# Mutating a minibinder against a Planctomycetota thermonuclease

The binder covers a patch of helices, strands and loops on a thermonuclease from Planctomycetota, where hydrophobic side chains lie among acidic and basic ones. The 78-residue minibinder meets this surface mainly with its third and fourth helices.

Target sequence: MRIGLLVLLFTVGCDPASPVKTHTDTTSGNAVEIAGELERAMDGDSFWFCAHSGERLEIRLEGIDCPEKGQPFAEEAKTWLEQVTSGRTIWLLPVGKDKYGRTLANVHNGEIWINGESVRRGLAWHYVSFNKDGRLARLQMDAQEAQTGIWSDRQPIPPWTYRKTHKRR

Starting binder: MPTVDFKTAAEQLAAVEAAMTPEERREYREYRAEGRSGRERIRRLLAPVLRRLYPGAPRGEIPMKVEEALLNIARELR

In silico complex, binder last:
């Protein structure tokens, strides 16, 4: 008699067969908070997200900008995002959509505000032109003073400047 | 930025401390007095305190308010 190892089925992703929870905390008031899992990080500030509802969303972290591919710390930022989200429920607080249809959100894993912690670790810039959050500004100043991550370089190039000279055609 | 009534770091921290249990307040004051890098421990302590101070806040805003409190603690230690 053969007993196969077919007993363990792992379903990861936007399979609607999974239990769905979009608002599980009844003390949150009326703000929209979307629970789900990271499906795949594209870089340190964007990822595909599987909501517990079964909806698939492309997410952009609000108020921050990670190094572009080819810049120092680009891979570190992506790896850190994967580490703090892997095997965990994450929650989105949407603030809007960008012109590409991505959901702009504050994101947390139940304990860590991922947007802010990425800046504190020197893995992302506060994107001042589009965000005036004083907390992100302060976290960036702290990372600069500690020379953490990106700020270990005396003259780091911002991703928005880097994109101007490295635009893909 | 929260649109709260607190105008200074000191005012916000006073409100946070007032929302603490006696045990939480003792642990918090130990952290502040020593100036130690116990960030993860204090982050976990502050989360329930801030939930009591802001009972209507969305769950996801609590981690952001905790980070603000940590920044204010650092500012007051200077």
């Amino acid at each position: 008699m053969r007993i196969g190892l077919l007993v363990l089925l792992f379903t990861v992703g936007c399979d609607p067969a999974s239990p769905v929870k979009t608002h599980t905390d009844t003390t949150s008031g009326n703000a929209v908070e979307i629970a789900g899992e990271l499906e795949r990080a594209m870089d340190g500030d964007s990822f595909w997200f599987c909501a517990h509802s079964g909806e698939r969303l492309e997410i952009r972290l609000e108020g921050i900008d990670c190094p572009e591919k080819g810049q120092p710390f680009a891979e570190e930022a992506k790896t850190w995002l994967e580490q703090v989200t892997s095997g965990r429920t994450i929650w989105l607080l949407p603030v809007g959509k960008d012109k590409y249809g991505r959901t702009l959100a504050n994101v947390h894993n139940g304990e860590i505000w991922i947007n802010g912690e990425s800046v504190r670790r020197g893995l992302a810039w506060h994107y001042v032109s589009f965000n005036k959050d004083g907390r992100l500004a302060r976290l960036q100043m702290d990372a600069q003073e500690a020379q953490t991550g990106i700020w270990s370089d005396r003259q780091p190039i911002p991703p928005w400047t880097y994109r101007k000279t490295h635009k893909r055609r | 930025m929260p649109t709260v009534d607190f105008k200074t770091a000191a005012e916000q921290l006073a409100a946070v401390e007032a929302a603490m249990t006696p045990e939480e307040r003792r642990e918090y004051r130990e952290y502040r007095a020593e100036g130690r890098s116990g960030r993860e421990r204090i982050r976990r302590l502050l989360a329930p305190v801030l939930r009591r101070l802001y009972p209507g806040a969305p769950r996801g805003e609590i981690p952001m308010k905790v980070e603000e409190a940590l920044l204010n603690i650092a500012r007051e230690l200077r």

All structures and binding effects here are computed, so treat them as plausible estimates rather than measurements. Each variant is built on and compared with the baseline, the best design so far. Mutations are always in the binder.

## Arg39Met/Lys65Leu

What happens when helices 3 and 4 each lose a positive charge?

Result: The modelled interface deteriorates. Binder Arg39 packs against target Arg120 despite their like charges, while Lys65 only grazes target Arg135. Methionine should relieve the repulsion, yet the variant has no reliable placement, and the original contacts do not explain why.

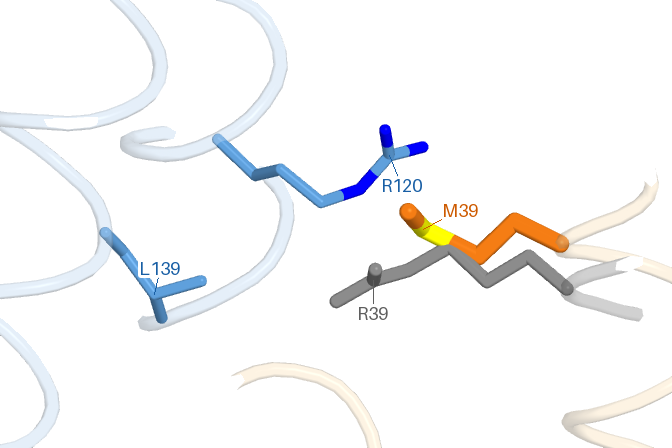
Arg39Met near target Arg120 and Leu139, with the old side chain gray, the new one orange and target residues blue. Throughout, dashed lines are the polar contacts of just the one model drawn; some don't hold up in repeat predictions, and the text doesn't count them.

## Arg39Glu/Leu71Phe/Arg75Lys

What about reversing a charge in helix 3 while altering two positions in helix 4?

Result: The modelled interface holds about level, and the baseline stays. The binder shifts, and its Glu39 pairs with target Arg138 but nears target Asp142. Phe71 meets target Gly134 and Arg138, giving up leucine's packing on Arg135 and Leu139, and Lys75 has no steady partner. Gains and losses may cancel.

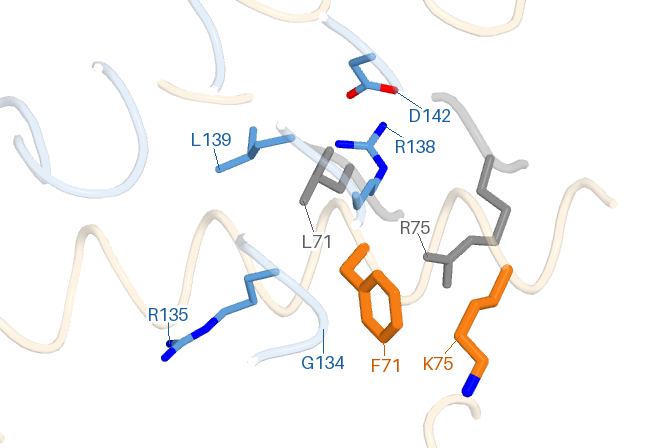
Leu71Phe and Arg75Lys with target Arg135, Arg138, Leu139 and Asp142.

## Glu40Phe/Glu67Leu

How do hydrophobic replacements for a glutamate in each helix fare?

Result: The modelled interface deteriorates. Both glutamates sit near target Glu117, and binder Glu67 also packs against target Trp113 and Leu139. Despite removing like charges, the mutations leave the binding position uncertain.

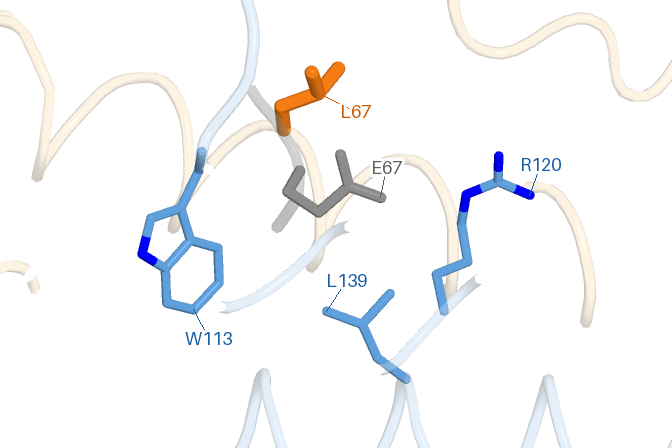
Glu67Leu, overlaid on the earlier pose, with target Trp113, Arg120 and Leu139.

## Arg44Leu/Glu68Pro/Leu71Tyr

What follows from leucine in helix 3 plus proline and tyrosine in helix 4?

Result: This combination makes the modelled interface deteriorate, with no dependable pose. Leucine cannot keep binder Arg44's salt bridge to target Glu111. Proline may distort the helix where Glu68 and Leu71 rest on target Arg135.

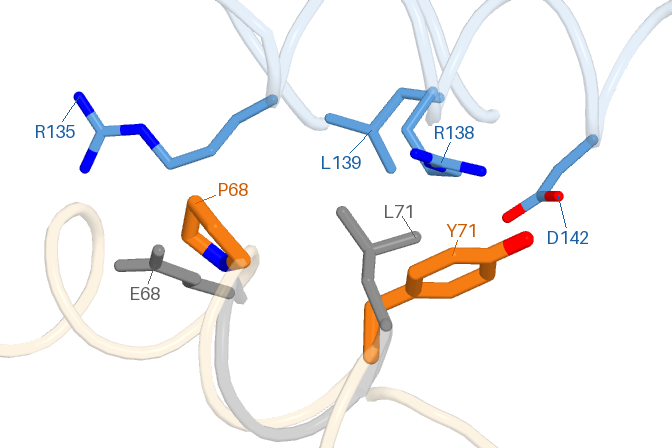
Leu71Tyr and Glu68Pro, overlaid on the earlier pose, near target Arg135, Arg138 and Leu139.

## Met64Ile/Glu67Leu/Leu71Tyr

What if three successive turns of helix 4 change together?

Result: The modelled interface deteriorates. The original side chains form a stripe across target Asn106, Trp113, Arg135, Arg138 and Leu139. The variant cannot be placed confidently, perhaps because branched and aromatic replacements fit that surface poorly.

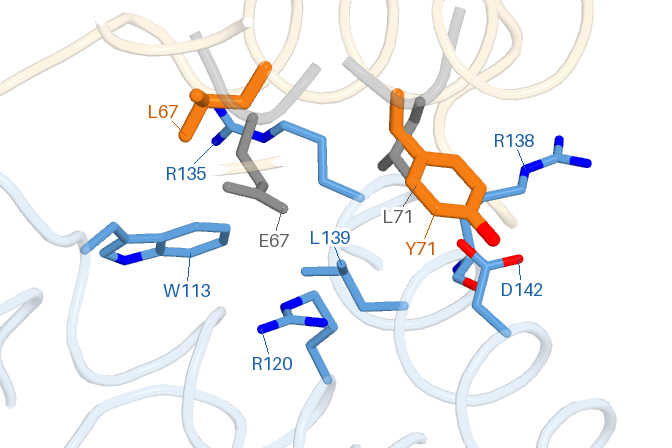
Leu71Tyr and Glu67Leu, overlaid on the earlier pose, with target Trp113, Arg135, Arg138 and Leu139.

## Pro63Thr/Lys65Val/Arg75Asp

How does helix 4 respond to threonine, valine and aspartate?

Result: The modelled interface deteriorates, and the pose becomes uncertain. Binder Pro63 normally rests on target His108 and Trp113. Aspartate should suit target Arg138 better than Arg75 does, but threonine and valine are both poor helix formers and may outweigh that benefit.

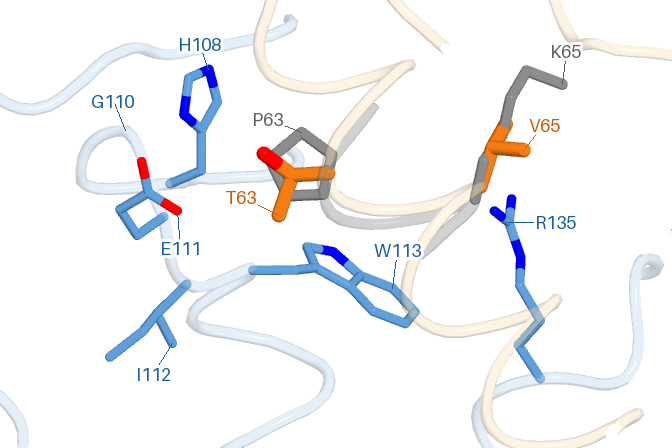
Pro63Thr and Lys65Val near target His108, Trp113 and Arg135.

## Thr3Glu/Arg59Pro/Met64Phe

What comes of an N-terminal acid with two changes early in helix 4?

Result: Here the modelled interface deteriorates, with no trustworthy placement. Binder Thr3 has no steady contact to lose, but proline removes Arg59's salt bridge to target Glu33. Rigid phenylalanine may also fit target Asn106 and Trp113 less well than flexible methionine.

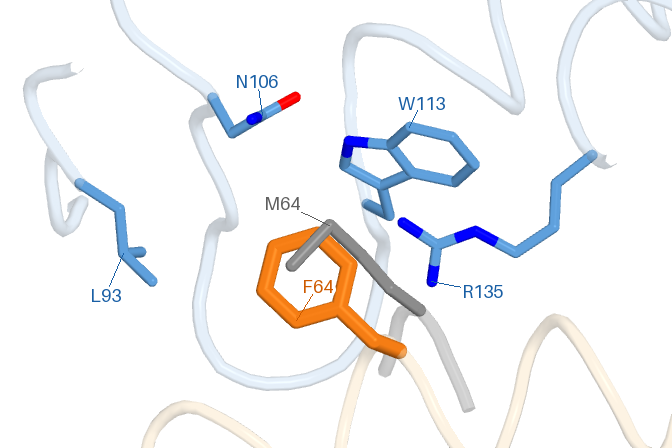
Met64Phe with target Leu93, Asn106, Trp113 and Arg135.

## Arg51His/Pro63Arg/Glu68Gln

What if helix 3 gives up an arginine while helix 4 gains one and loses an acid?

Result: The modelled interface deteriorates, leaving the pose unresolved. Binder Arg51 hardly reaches the target. Arg63 puts a long, charged group where proline meets target His108 and Trp113, and Gln68 removes a negative charge beside target Arg135. Either could be costly.

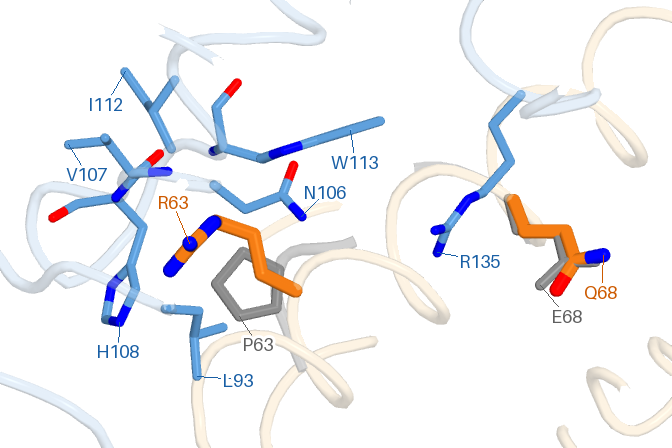
Pro63Arg and Glu68Gln, overlaid on the earlier pose, near target His108, Trp113 and Arg135.

## Arg51Phe/Pro63Leu/Arg75Asp

How does phenylalanine in helix 3 combine with leucine and aspartate in helix 4?

Result: The modelled interface improves greatly, and this becomes the baseline. Binder Leu63 packs against target His108, Gly110 and Glu111, and leucine suits a helix better than proline. Asp75 turns repulsion from target Arg138 into a salt bridge, while Phe51 makes no steady contact.

Elsewhere, binder Glu40 pairs with target Arg120, and Arg59 hydrogen-bonds to the backbone of target Gly110. Arg75Asp also appeared in a losing variant, so its accompanying mutations evidently matter.

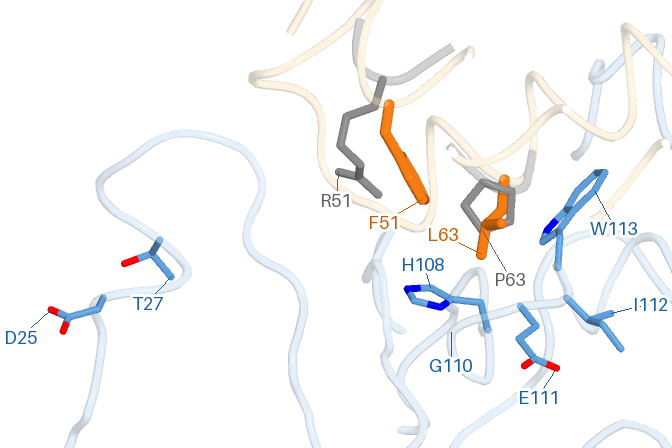
Pro63Leu and Arg51Phe with target Thr27, His108, Gly110 and Glu111.

## Glu67Met/Arg78Leu

What do hydrophobic residues in helix 4 and at the C-terminus bring?

Result: The modelled interface deteriorates. Binder Met67 keeps target Trp113, adds Leu139 and removes the like charge near Glu117. However, Leu78 forfeits arginine's salt bridges to target Asp142 and Glu145, probably the greater loss.

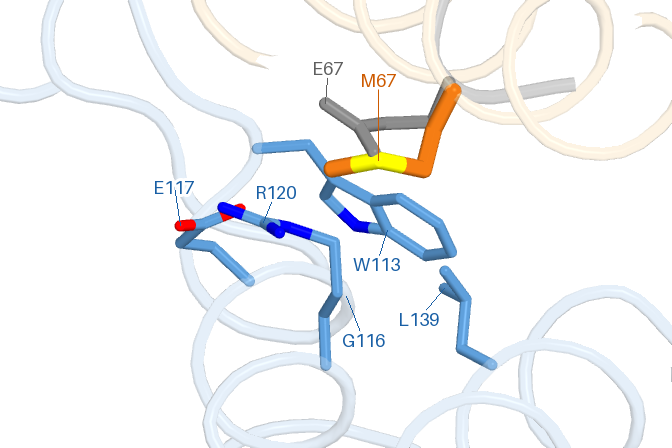
Glu67Met with target Trp113, Glu117 and Leu139.

## Arg39Tyr/Leu63His/Met64Leu

How does tyrosine in helix 3 fare alongside two neighbouring changes in helix 4?

Result: The modelled interface deteriorates sharply, and no reliable pose emerges. The mutations alter packing on target Arg120, on His108 and on Asn106 and Trp113. Histidine's polar ring may be a poor substitute for binder Leu63, though its effect is not isolated.

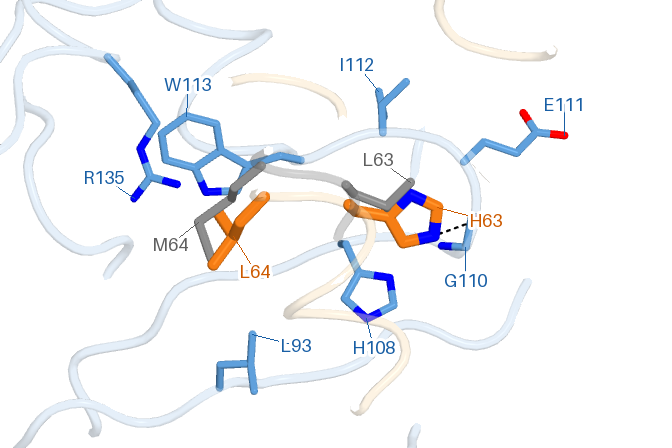
Leu63His and Met64Leu near target His108, Gly110 and Trp113.

## Arg59Lys/Glu61Tyr/Leu71Ile

What about two conservative swaps and a tyrosine in helix 4?

Result: The modelled interface deteriorates. Binder Lys59 and Ile71 keep their predecessors' partners, and Tyr61 only brushes target Leu93. Binder Asn72 loses its hydrogen bond to target Arg138, which may contribute, but the contacts otherwise explain little.

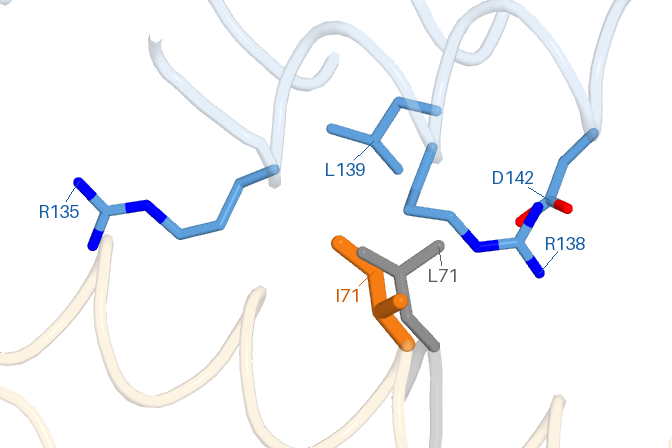
Leu71Ile with target Arg135, Arg138, Leu139 and Asp142.

## Pro58Lys/Gly60Arg/Glu68His

What happens with new side chains in helix 4 and the loop before it?

Result: A large deterioration of the modelled interface follows, with the placement uncertain. Binder Pro58 rests on target Glu33, and Gly60 makes backbone hydrogen bonds to Glu33 and His108. Arginine may be too bulky for so close an approach. His68 also removes the acid beside target Arg135.

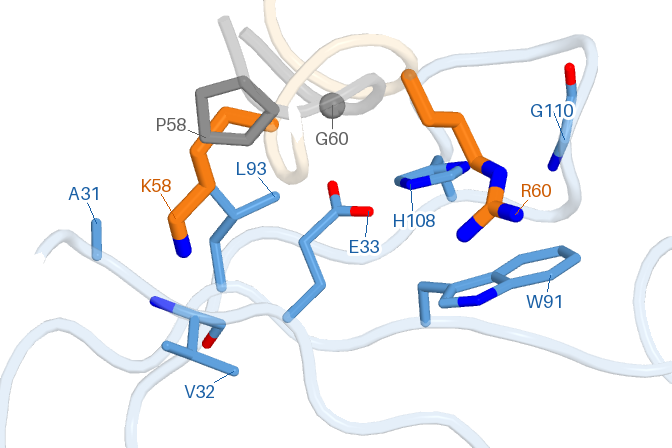
Pro58Lys and Gly60Arg, overlaid on the earlier pose, near target Glu33, Trp91 and His108.

## Leu63His/Lys65Asp

How do histidine and aspartate fare early in helix 4?

Result: The modelled interface deteriorates markedly, without a dependable pose. Binder Lys65 scarcely contacts target Arg135, so losing Leu63's packing on target His108, Gly110 and Glu111 seems the likelier cause. Aspartate could also weaken the helix.

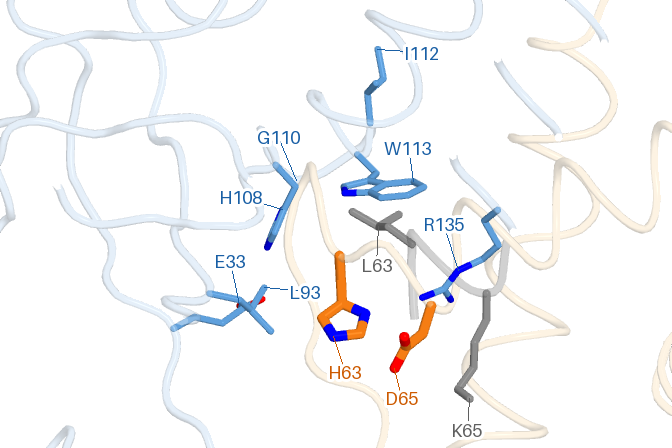
Leu63His and Lys65Asp, overlaid on the earlier pose, near target His108, Gly110 and Arg135.

## Leu63Ser/Met64Phe/Leu71Glu

What if both of these helix 4 leucines turn polar and methionine turns aromatic?

Result: The modelled interface deteriorates greatly, and the binder has no clear position. Serine offers little packing surface to target His108, phenylalanine changes the fit against Trp113, and glutamate brings charge beside Leu139. All three could contribute.

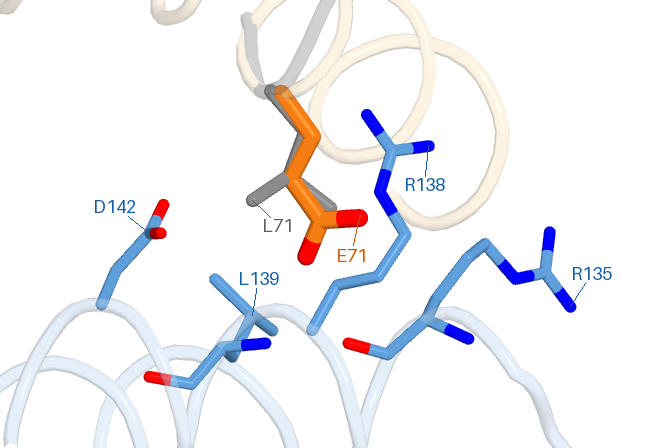
Leu71Glu, overlaid on the earlier pose, with target Arg135, Arg138 and Leu139.

## Glu40Asp/Phe51Arg

What follows from shortening an acid in helix 3 and restoring its original Arg51?

Result: The modelled interface improves, making this the baseline. Binder Asp40 loses both the repulsion from target Glu117 and the salt bridge to Arg120. Neither new residue has a steady target contact, so the cause is unclear. Less repulsion or less exposed hydrophobic surface may help.

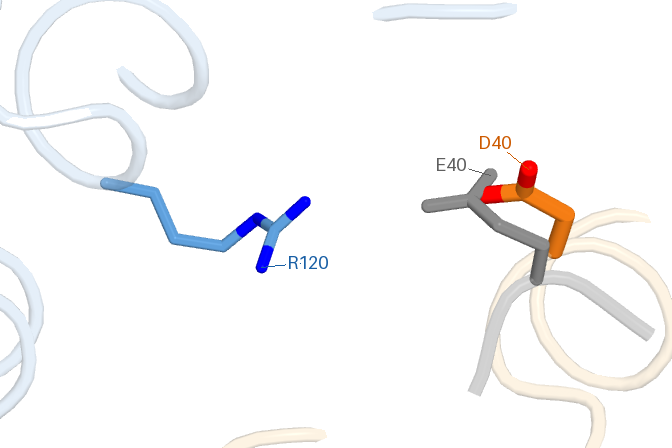
Glu40Asp with target Arg120.

## Leu63Asn/Leu71Met

How do asparagine and methionine compare with two leucines of helix 4?

Result: The modelled interface deteriorates steeply, with no convincing pose. Methionine preserves hydrophobic character where binder Leu71 meets target Arg135, Arg138 and Leu139. Polar Asn63 is the stronger suspect, since histidine and serine there also accompany large losses.

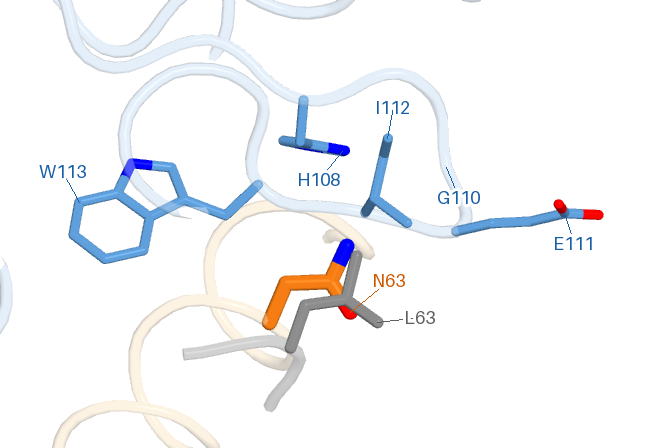
Leu63Asn with target His108, Gly110, Glu111 and Trp113.

## Arg44Lys/Leu71Glu/Arg78Lys

What about glutamate in helix 4, with lysines in helix 3 and at the C-terminus?

Result: The modelled interface deteriorates severely. The binder shifts, and its Glu71 leaves target Leu139, packing on Gly134 and Arg138 and hydrogen-bonding to Arg135's backbone. Neither lysine has a steady partner, so Arg78's links to target Asp142 and Glu145 vanish. New salt bridges from binder Arg36, Arg39 and Asp40 apparently cannot compensate.

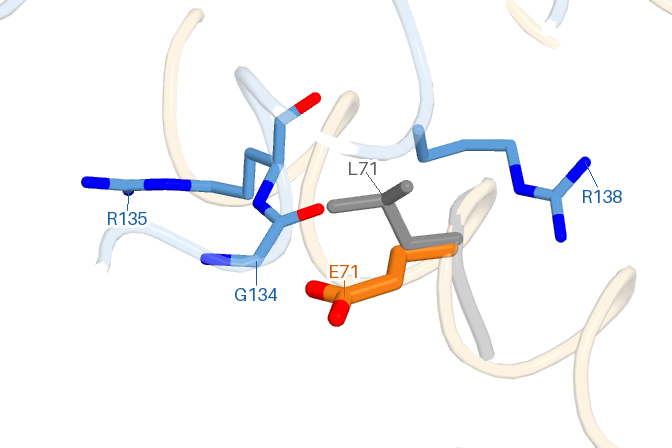
Leu71Glu, with the old binder overlaid on the new pose, near target Gly134, Arg135 and Arg138.

## The best design

The best design carries Glu40Asp/Pro63Leu/Arg75Asp, with position 51 back to arginine. Its modelled interface is confidently placed and greatly improved over the start.

Final binder: MPTVDFKTAAEQLAAVEAAMTPEERREYREYRAEGRSGRDRIRRLLAPVLRRLYPGAPRGEILMKVEEALLNIADELR

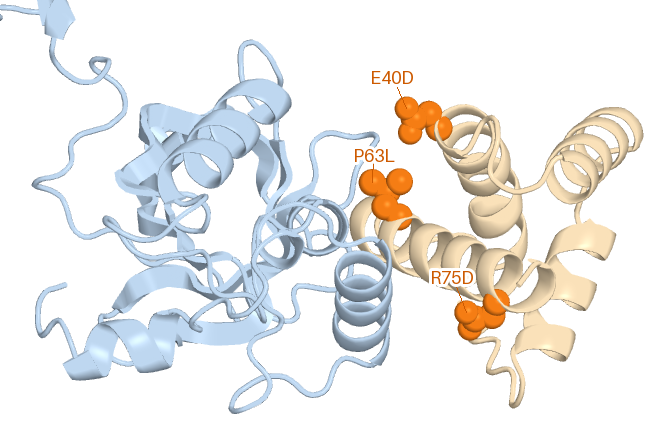
The final complex, with the target pale blue, the binder pale orange and side chains that differ from the start as orange spheres.

## What this target wants from a binder

The predictions favor a close-fitting helix 4. Binder Leu63 covers target His108, Gly110 and Glu111, Met64 meets Asn106 and Trp113, and Leu71 lies across Arg135, Arg138 and Leu139. Nonaromatic, hydrophobic side chains appear well suited to these positions, although phenylalanine at 71 is tolerated in one shifted variant. Glycine at 60 lets the backbone approach target Glu33 and His108.

The predictions also favor matched charges at the binder's far end: Asp75 opposite target Arg138, supported by Asn72's hydrogen bond, and Arg78 opposite target Asp142 and Glu145.

They disfavor polar residues at 63, glutamate at 71, bulk at 60 and replacing Arg78. Removing a like charge or adding a salt bridge does not by itself ensure a better modelled interface. Because every variant combines mutations, these preferences remain inferences about individual positions.